Biochemist: The target is coenzyme PQQ synthesis protein D (PqqD) from Paenibacillaceae.

Target sequence: MSNINCNSVVSRTPGVVTRKEENRKFIVYNPATDEIHLLQPVAHAILKLCEYSCEVDKLASIASEEIPALGCEEGKMAVWKLLERLEQRKLVTISN

Starting nanobody, numbered sequentially along the chain: QVQLVESGGGLVQAGGSLRLSCAASGYTVSKRVNGWYRQAPGKERELVAGIGSRRGSTYYADSVKGRFTISRDNAKNTVYLQMNSLKPEDTAVYYCAALEGNDRFRSYWGQGTQVTVSS

A model of the two together, with the target as the first chain:
Amino acid sequence: MSNINCNSVVSRTPGVVTRKEENRKFIVYNPATDEIHLLQPVAHAILKLCEYSCEVDKLASIASEEIPALGCEEGKMAVWKLLERLEQRKLVTISN
Amino acid sequence: QVQLVESGGGLVQAGGSLRLSCAASGYTVSKRVNGWYRQAPGKERELVAGIGSRRGSTYYADSVKGRFTISRDNAKNTVYLQMNSLKPEDTAVYYCAALEGNDRFRSYWGQGTQVTVSS
Repeated sequence: MSNINCNSVVSRTPGVVTRKEENRKFIVYNPATDEIHLLQPVAHAILKLCEYSCEVDKLASIASEEIPALGCEEGKMAVWKLLERLEQRKLVTISN
Repeated sequence: QVQLVESGGGLVQAGGSLRLSCAASGYTVSKRVNGWYRQAPGKERELVAGIGSRRGSTYYADSVKGRFTISRDNAKNTVYLQMNSLKPEDTAVYYCAALEGNDRFRSYWGQGTQVTVSS
């Protein structure tokens, strides 16, 4: 598990697929781990932004602007916590 | 053509057990992600349990963890849901689903089987 900082680079794990469920959640399948996850809309939105490699600080700024639930000052900290959880599930890769 | 047929539902008293079966044709169950969904009256359909394609890693909704077990029998091309310690809240129509991965994530559904749990 990496220590995330402003200059860390985040990218989505290759081959991860998602599908919107009827109850506003997203089913996520990671073929590399063969694991199934359910993500809330905010976590899914962040995962989609990781489609291209990006520094964490830039990603947090974009997410705060594009995801209404993250539009406050504390929204960037929420992005960092969400990225940490996505990394723990191996849905993103974070490198320093 | 993909076809999924659920069976094993019925009426059972709280605390009882049922085993649901999903016979699949038109695809190999070990080559797809399979899941069981349920829909109670007036509620949205929810994923209850899932099983991955390669290693068979399993997923369970919090409401059923420790009580339900998803499994598959590749020789019979069948997916199962063992439901123990059933509660009235488990009353729903249960659907088997196969999820196609790749770039276009699709699902195939059976007709459903009714499970009714009485107090």

Structural biologist: Every structure and outcome here is predicted, and none comes from measurement.

Biochemist: What does Y59V do in the binder's CDR2?

Structural biologist: It is predicted to diminish binding sharply. Tyr59 rests against the target's Ile36 and Leu38, and with valine no reliable binding mode emerges. Valine is probably too short to cover that hydrophobic pair. The starting design remains the incumbent, our best so far.

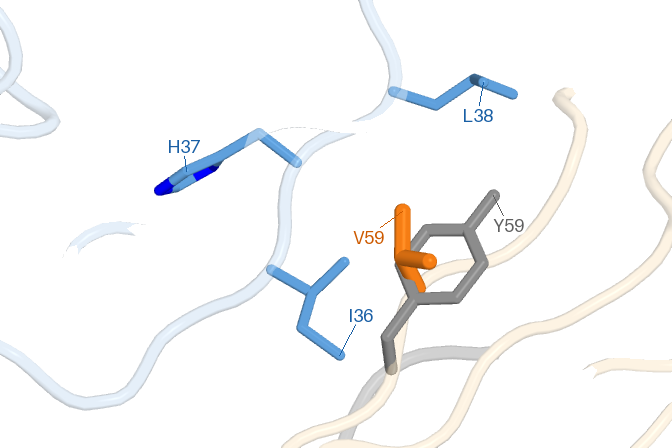
Y59V beside target Ile36, His37 and Leu38, with the old side chain gray, the new one orange and target residues blue. Throughout, dashed lines are the polar contacts of just the one model drawn; the text counts only contacts that most of the models share.

Biochemist: And F105D, in CDR3?

Structural biologist: That is a predicted loss. Phe105 lies across the target's Val17, Thr18, Arg19 and Ile27, whereas the mutant cannot be placed with confidence. Aspartate could in principle pair with arginine, but this patch seems to prefer a broad nonpolar face.

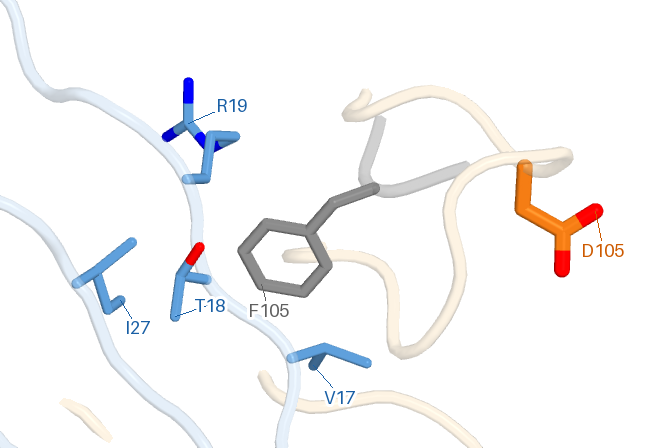
F105D laid onto the incumbent's pose, near target Val17, Thr18, Arg19 and Ile27.

Biochemist: What about G50F with R55W, both in CDR2?

Structural biologist: The pair is predicted to be damaging. Gly50 only grazes target Ile36, while Arg55 leans on target Thr33 and hydrogen-bonds to its backbone and to Asp34. The mutant's placement is uncertain, and either bulky ring could be responsible.

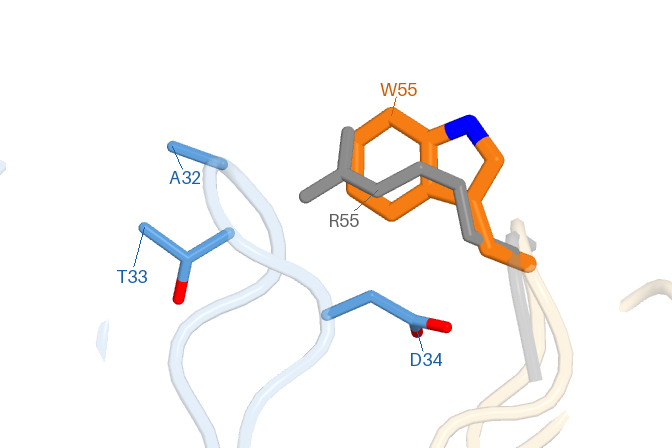
R55W beside target Ala32, Thr33 and Asp34.

Biochemist: How do G56Y and Y59E fare together?

Structural biologist: They are predicted to be tolerated, with no net change, so the incumbent stays. Glu59 still reaches target Ile36 and Leu38, adding contact with His37 and a hydrogen bond to the Leu38 backbone. However, binder positions 56 and 57 lose backbone hydrogen bonds to target Asp34, although Ser53 gains a bond to it. These shifts may cancel out.

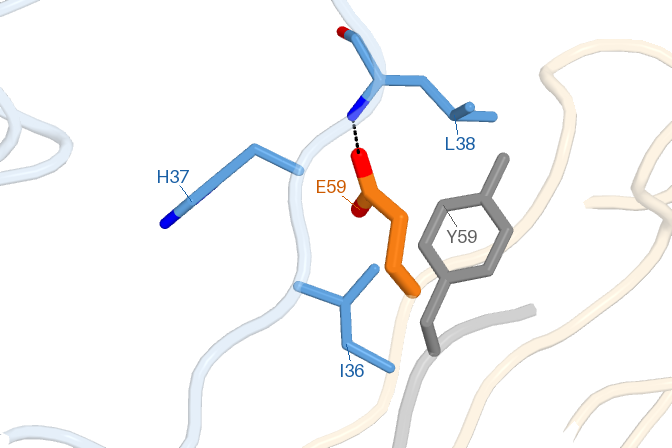
Y59E beside target Ile36, His37 and Leu38.

Biochemist: What happens with S57R, in the same loop?

Structural biologist: It is predicted to boost binding, and this mutant becomes the incumbent. Arg57 keeps a backbone hydrogen bond to target Asp34, lies along Asp34 and Glu35, and forms a salt bridge with Glu35. A long cationic side chain suits this acidic pair, apparently outweighing the bonds that binder Arg54 loses to the target backbone at Pro31 and Ala32.

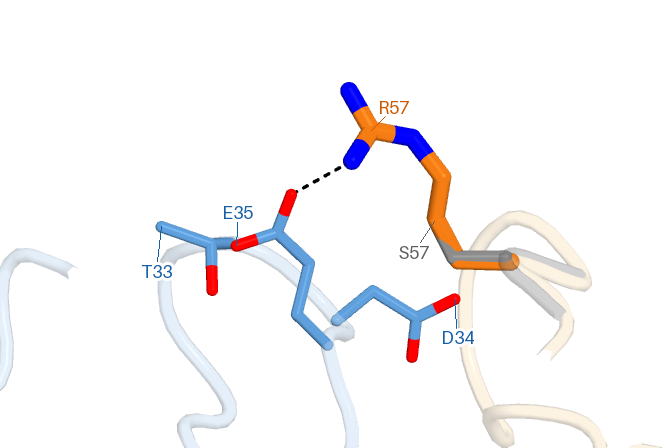
S57R beside target Thr33, Asp34 and Glu35.

Biochemist: And N102L, in CDR3?

Structural biologist: A large predicted loss. Asn102 merely brushes target Val17, yet the leucine mutant has no dependable pose. So faint a contact does not explain the result.

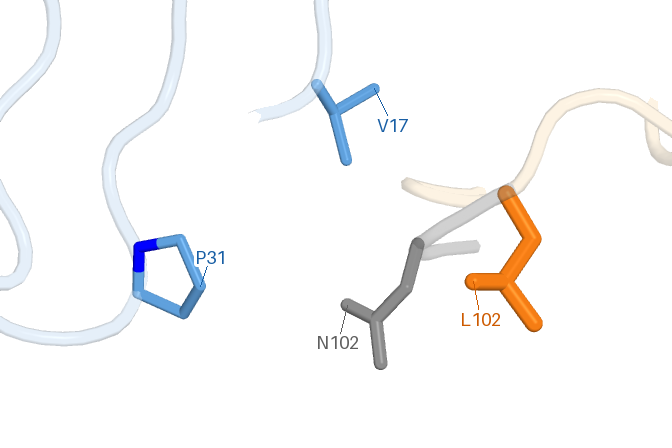
N102L near target Val17 and Pro31.

Biochemist: What about N102F?

Structural biologist: Phenylalanine is predicted to diminish binding too. The nanobody docks differently, with Phe102 against target Arg85. That contact belongs to another arrangement, so it cannot be read as an addition to the existing interface.

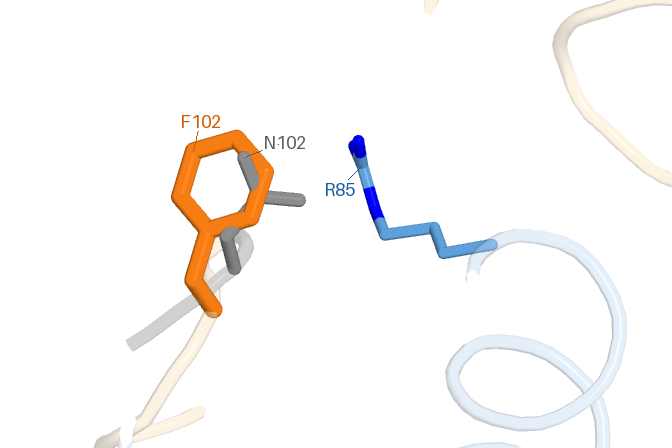
N102F near target Arg85, with the old binder laid onto the new pose.

Biochemist: What does R55A do in CDR2?

Structural biologist: It is predicted to be severely damaging. In the incumbent, Arg55 hydrogen-bonds to the backbone of target Ala32, rests on Asp34 and bonds to it through its own main chain. Alanine gives no convincing complex despite retaining that main chain, which suggests the long polar side chain matters.

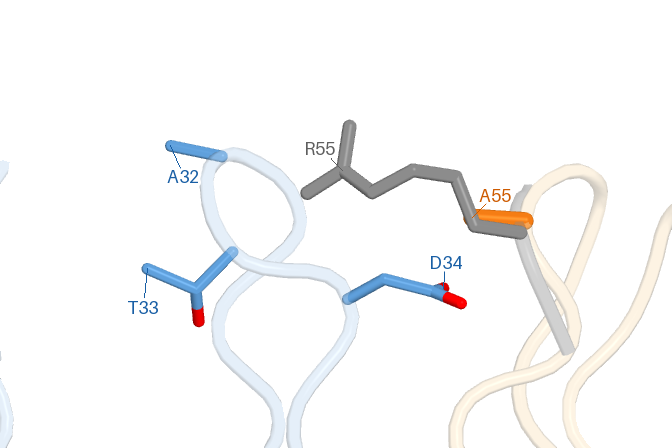
R55A laid onto the incumbent's pose, near target Ala32, Thr33 and Asp34.

Biochemist: And I51P combined with Y59F?

Structural biologist: The predicted loss is large. Ile51 skims target Ile36 and Tyr59 covers Ile36 and Leu38, but the mutant finds no clear position. Proline may distort the start of CDR2, or the tyrosine hydroxyl may matter; this pair cannot tell us which.

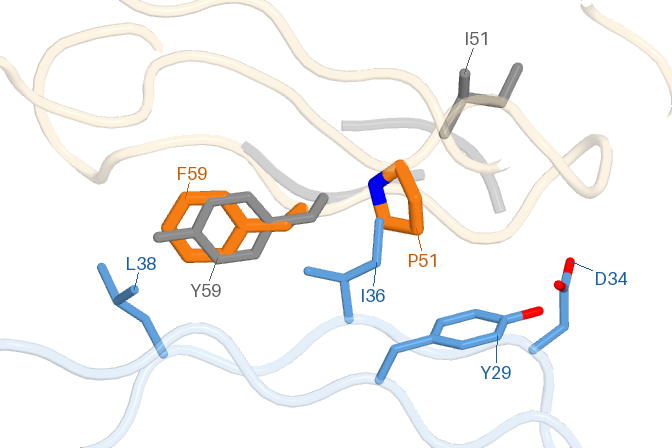
I51P and Y59F laid onto the incumbent's pose, near target Tyr29, Asp34, Ile36 and Leu38.

Biochemist: How does G50K fare?

Structural biologist: It is predicted to diminish binding greatly, leaving no trustworthy pose. Gly50 sits close to target Ile36. Taken with the earlier mutant containing phenylalanine here, this suggests little room for a large side chain.

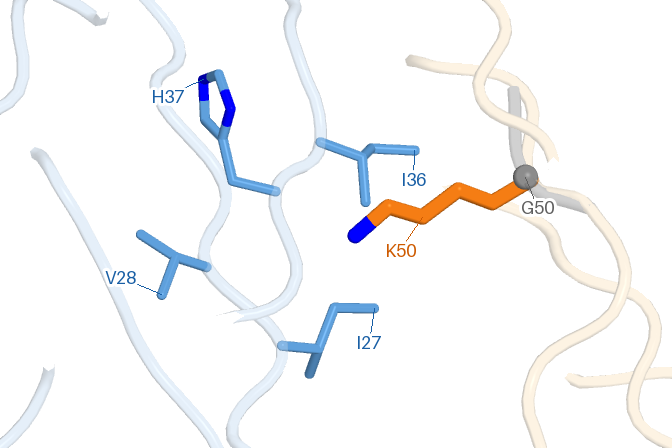
G50K laid onto the incumbent's pose, near target Ile27, Val28, Ile36 and His37.

Biochemist: What about R57S with N102G?

Structural biologist: Together they are predicted to be very damaging, and the docking becomes uncertain. Returning to serine removes the charge that pairs with target Glu35, while glycine near target Val17 may loosen CDR3. Their shares of the loss cannot be separated.

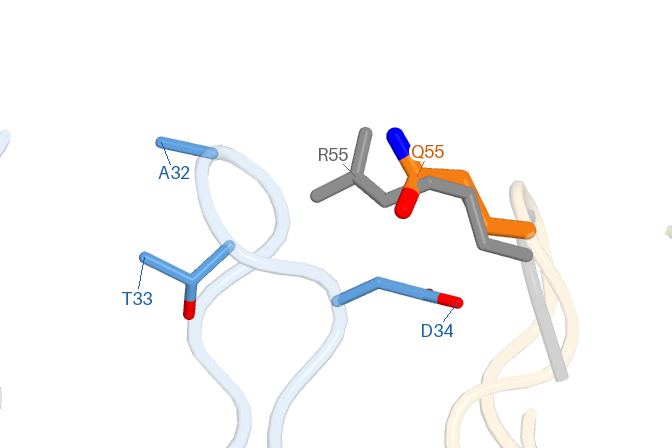
R55Q beside target Ala32, Thr33 and Asp34.

Biochemist: Let me put those in order: R55Q with N102Y comes before that pair. How does it fare?

Structural biologist: It brings a predicted loss. Gln55 keeps the backbone hydrogen bond to target Asp34 but gives up arginine's packing there and its bond to Ala32. Tyr102 makes no lasting contact with the target. Either mutation could contribute.

Biochemist: So R57S with N102G faces the same incumbent?

Structural biologist: Yes, its large predicted loss is also relative to the S57R design, so Arg55, Arg57 and Asn102 all stay in the binder.

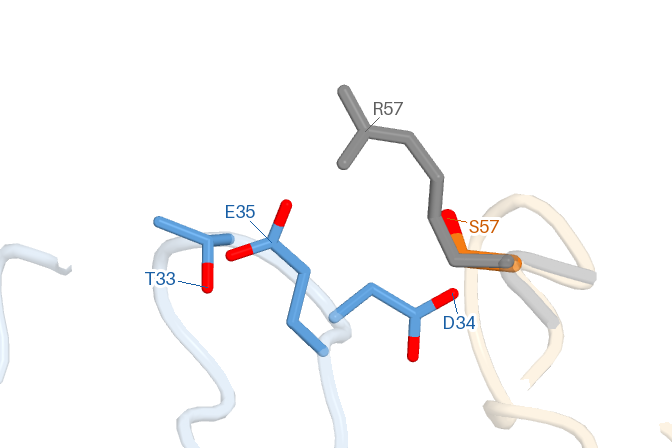
R57S beside target Thr33, Asp34 and Glu35.

Biochemist: What do G101A and F105W do in CDR3?

Structural biologist: They are predicted to be tolerated, without displacing the incumbent. Ala101, like glycine, hardly meets target Val17. Trp105 still covers target Val17, Thr18 and Arg19, trading Ile27 for Tyr29, so another aromatic ring seems able to serve here.

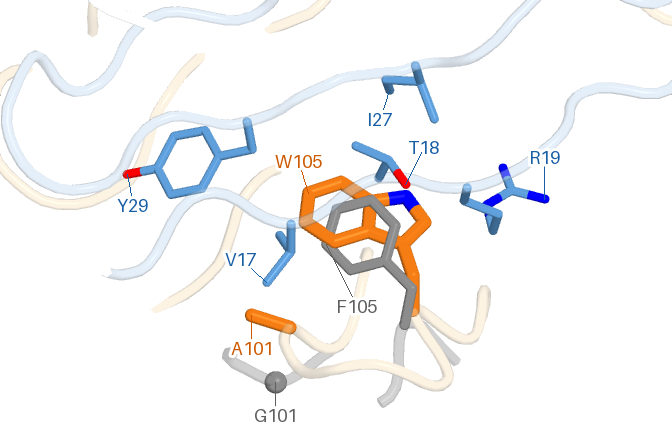
G101A and F105W near target Val17, Thr18, Arg19, Ile27 and Tyr29.

Biochemist: And S53I in CDR2 with L99F in CDR3?

Structural biologist: A predicted gain, and both join the incumbent. Ile53 replaces serine's hydrogen bond to target Tyr29 with packing against it, while keeping the backbone bond to Asp34. Phe99 retains leucine's contact with target Ile27 and also reaches Arg19. Fuller nonpolar coverage may explain this, though neither mutation can be credited alone.

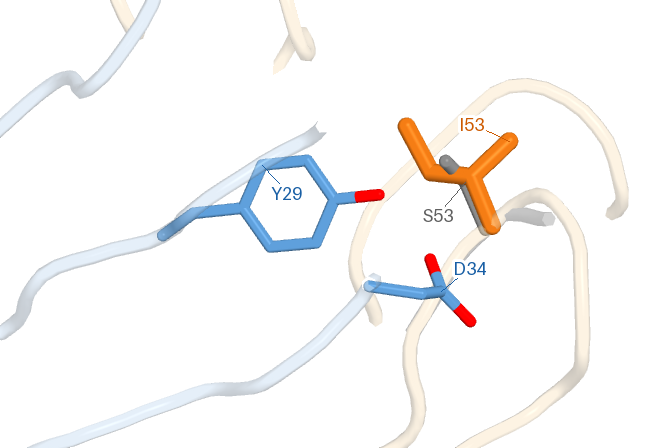
S53I beside target Tyr29 and Asp34.

Biochemist: What about G101P with S107R, both in CDR3?

Structural biologist: The pair is predicted to be advantageous and is carried forward. Ser107 hydrogen-bonds to target Arg19; Arg107 instead bonds to the Lys20 backbone and forms a salt bridge with Glu21. These links may offset its closeness to the like-charged Arg19, which binder Phe99 no longer contacts. Pro101 only grazes target Val17 but might stiffen the loop, so the credit stays with the pair.

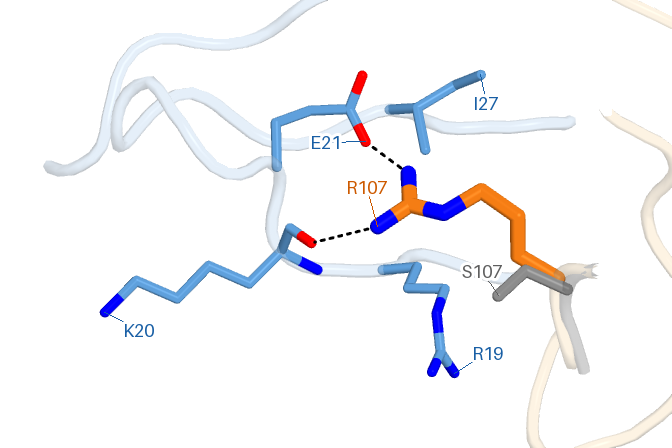
S107R beside target Arg19, Lys20, Glu21 and Ile27.

Biochemist: How does K31S fare in CDR1?

Structural biologist: It is predicted to be neutral and is not kept. Neither lysine nor serine engages the target consistently, which fits the lack of change.

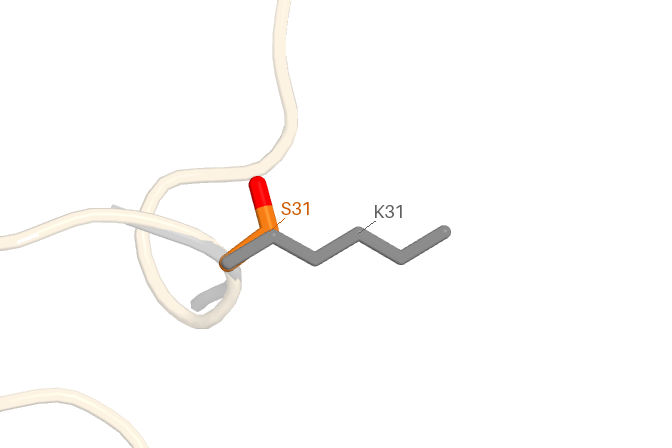
K31S, with no target residue close enough to be drawn.

Biochemist: And G52D together with Y59F?

Structural biologist: They are predicted to diminish binding sharply, with no reliable complex. Gly52 lies just at the target's Tyr29, Asp34 and Ile36, so aspartate could crowd that spot and repel Asp34. But Y59F, over target Ile36 and Leu38, now appears in two heavy losses and may share the blame.

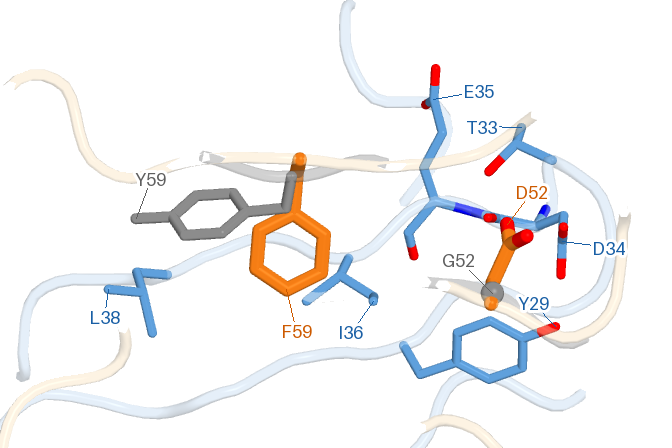
G52D and Y59F laid onto the incumbent's pose, near target Tyr29, Asp34, Ile36 and Leu38.

Biochemist: What happens with I51Q and G52V?

Structural biologist: This mutant shows a predicted loss. Gln51 gives up a faint contact with target Ile36, while Val52 presses on target Tyr29, Asp34, Glu35 and Ile36. Meanwhile, binder Gly56 and Arg57 lose their backbone hydrogen bonds to Asp34. The extra packing may come at the cost of the loop's fit around that aspartate.

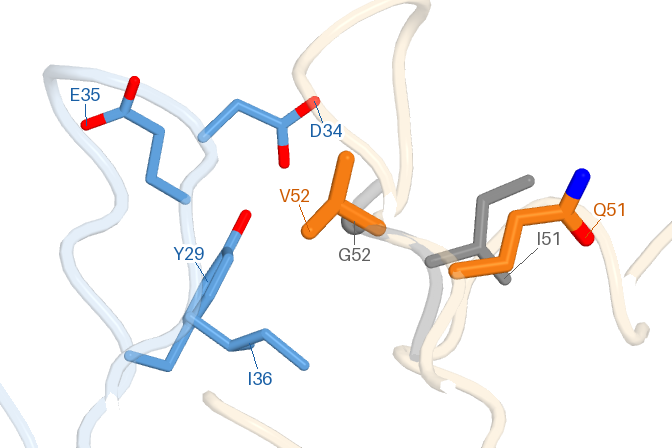
I51Q and G52V near target Tyr29, Asp34, Glu35 and Ile36.

Biochemist: What about R57D with F105W?

Structural biologist: The combination is predicted to be damaging. Asp57 keeps the backbone bond to target Asp34, but puts a negative charge by Glu35 in place of the salt bridge. Trp105 preserves phenylalanine's contacts and adds a backbone hydrogen bond to target Arg19. Since tryptophan is tolerated in an earlier pair, the charge reversal is the likelier cause, though it is not isolated.

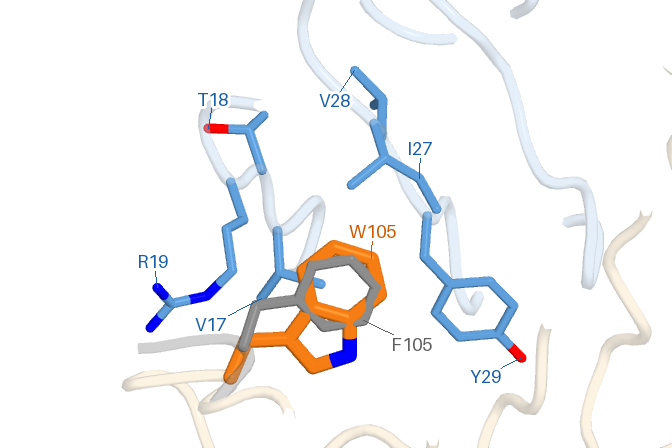
F105W near target Val17, Thr18, Arg19, Ile27 and Tyr29.

Biochemist: Which design is best overall?

Structural biologist: The one carrying S53I, S57R, L99F, G101P and S107R. It shows a large predicted gain over the start, with moderate confidence in its modelled interface.

Final sequence: QVQLVESGGGLVQAGGSLRLSCAASGYTVSKRVNGWYRQAPGKERELVAGIGIRRGRTYYADSVKGRFTISRDNAKNTVYLQMNSLKPEDTAVYYCAAFEPNDRFRRYWGQGTQVTVSS

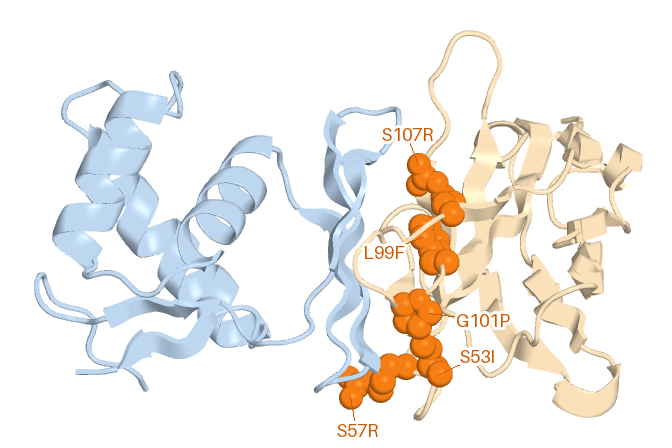
The final complex, with the target pale blue, the binder pale orange and side chains that differ from the start as orange spheres.

Biochemist: So what does this target want from a binder?

Structural biologist: The predictions favor a CDR2 whose backbone, from position 53 to 57, hydrogen-bonds to target Asp34. They also favor arginines facing the target's acidic residues: binder Arg55 at Asp34, Arg57 at Glu35 and Arg107 at Glu21. In the framework, Tyr37 and Arg45 add links to target Glu21 and Glu22.

Along the target's strands, they favor broad packing: an aromatic ring at binder position 105 over Val17, Thr18, Arg19, Ile27 and Tyr29, and binder Tyr59 over Ile36 and Leu38, where glutamate also reaches when paired with G56Y. Binder Ile53 and Phe99, favored as a pair, cover target Tyr29 and Ile27.

They argue against valine at binder position 59, alanine at 55, aspartate at 105 and replacing Asn102, slight as its contact is. Bulk at 50 also looks unfavorable, as do, on the evidence of paired mutations only, replacing Gly52 and placing a negative charge at 57.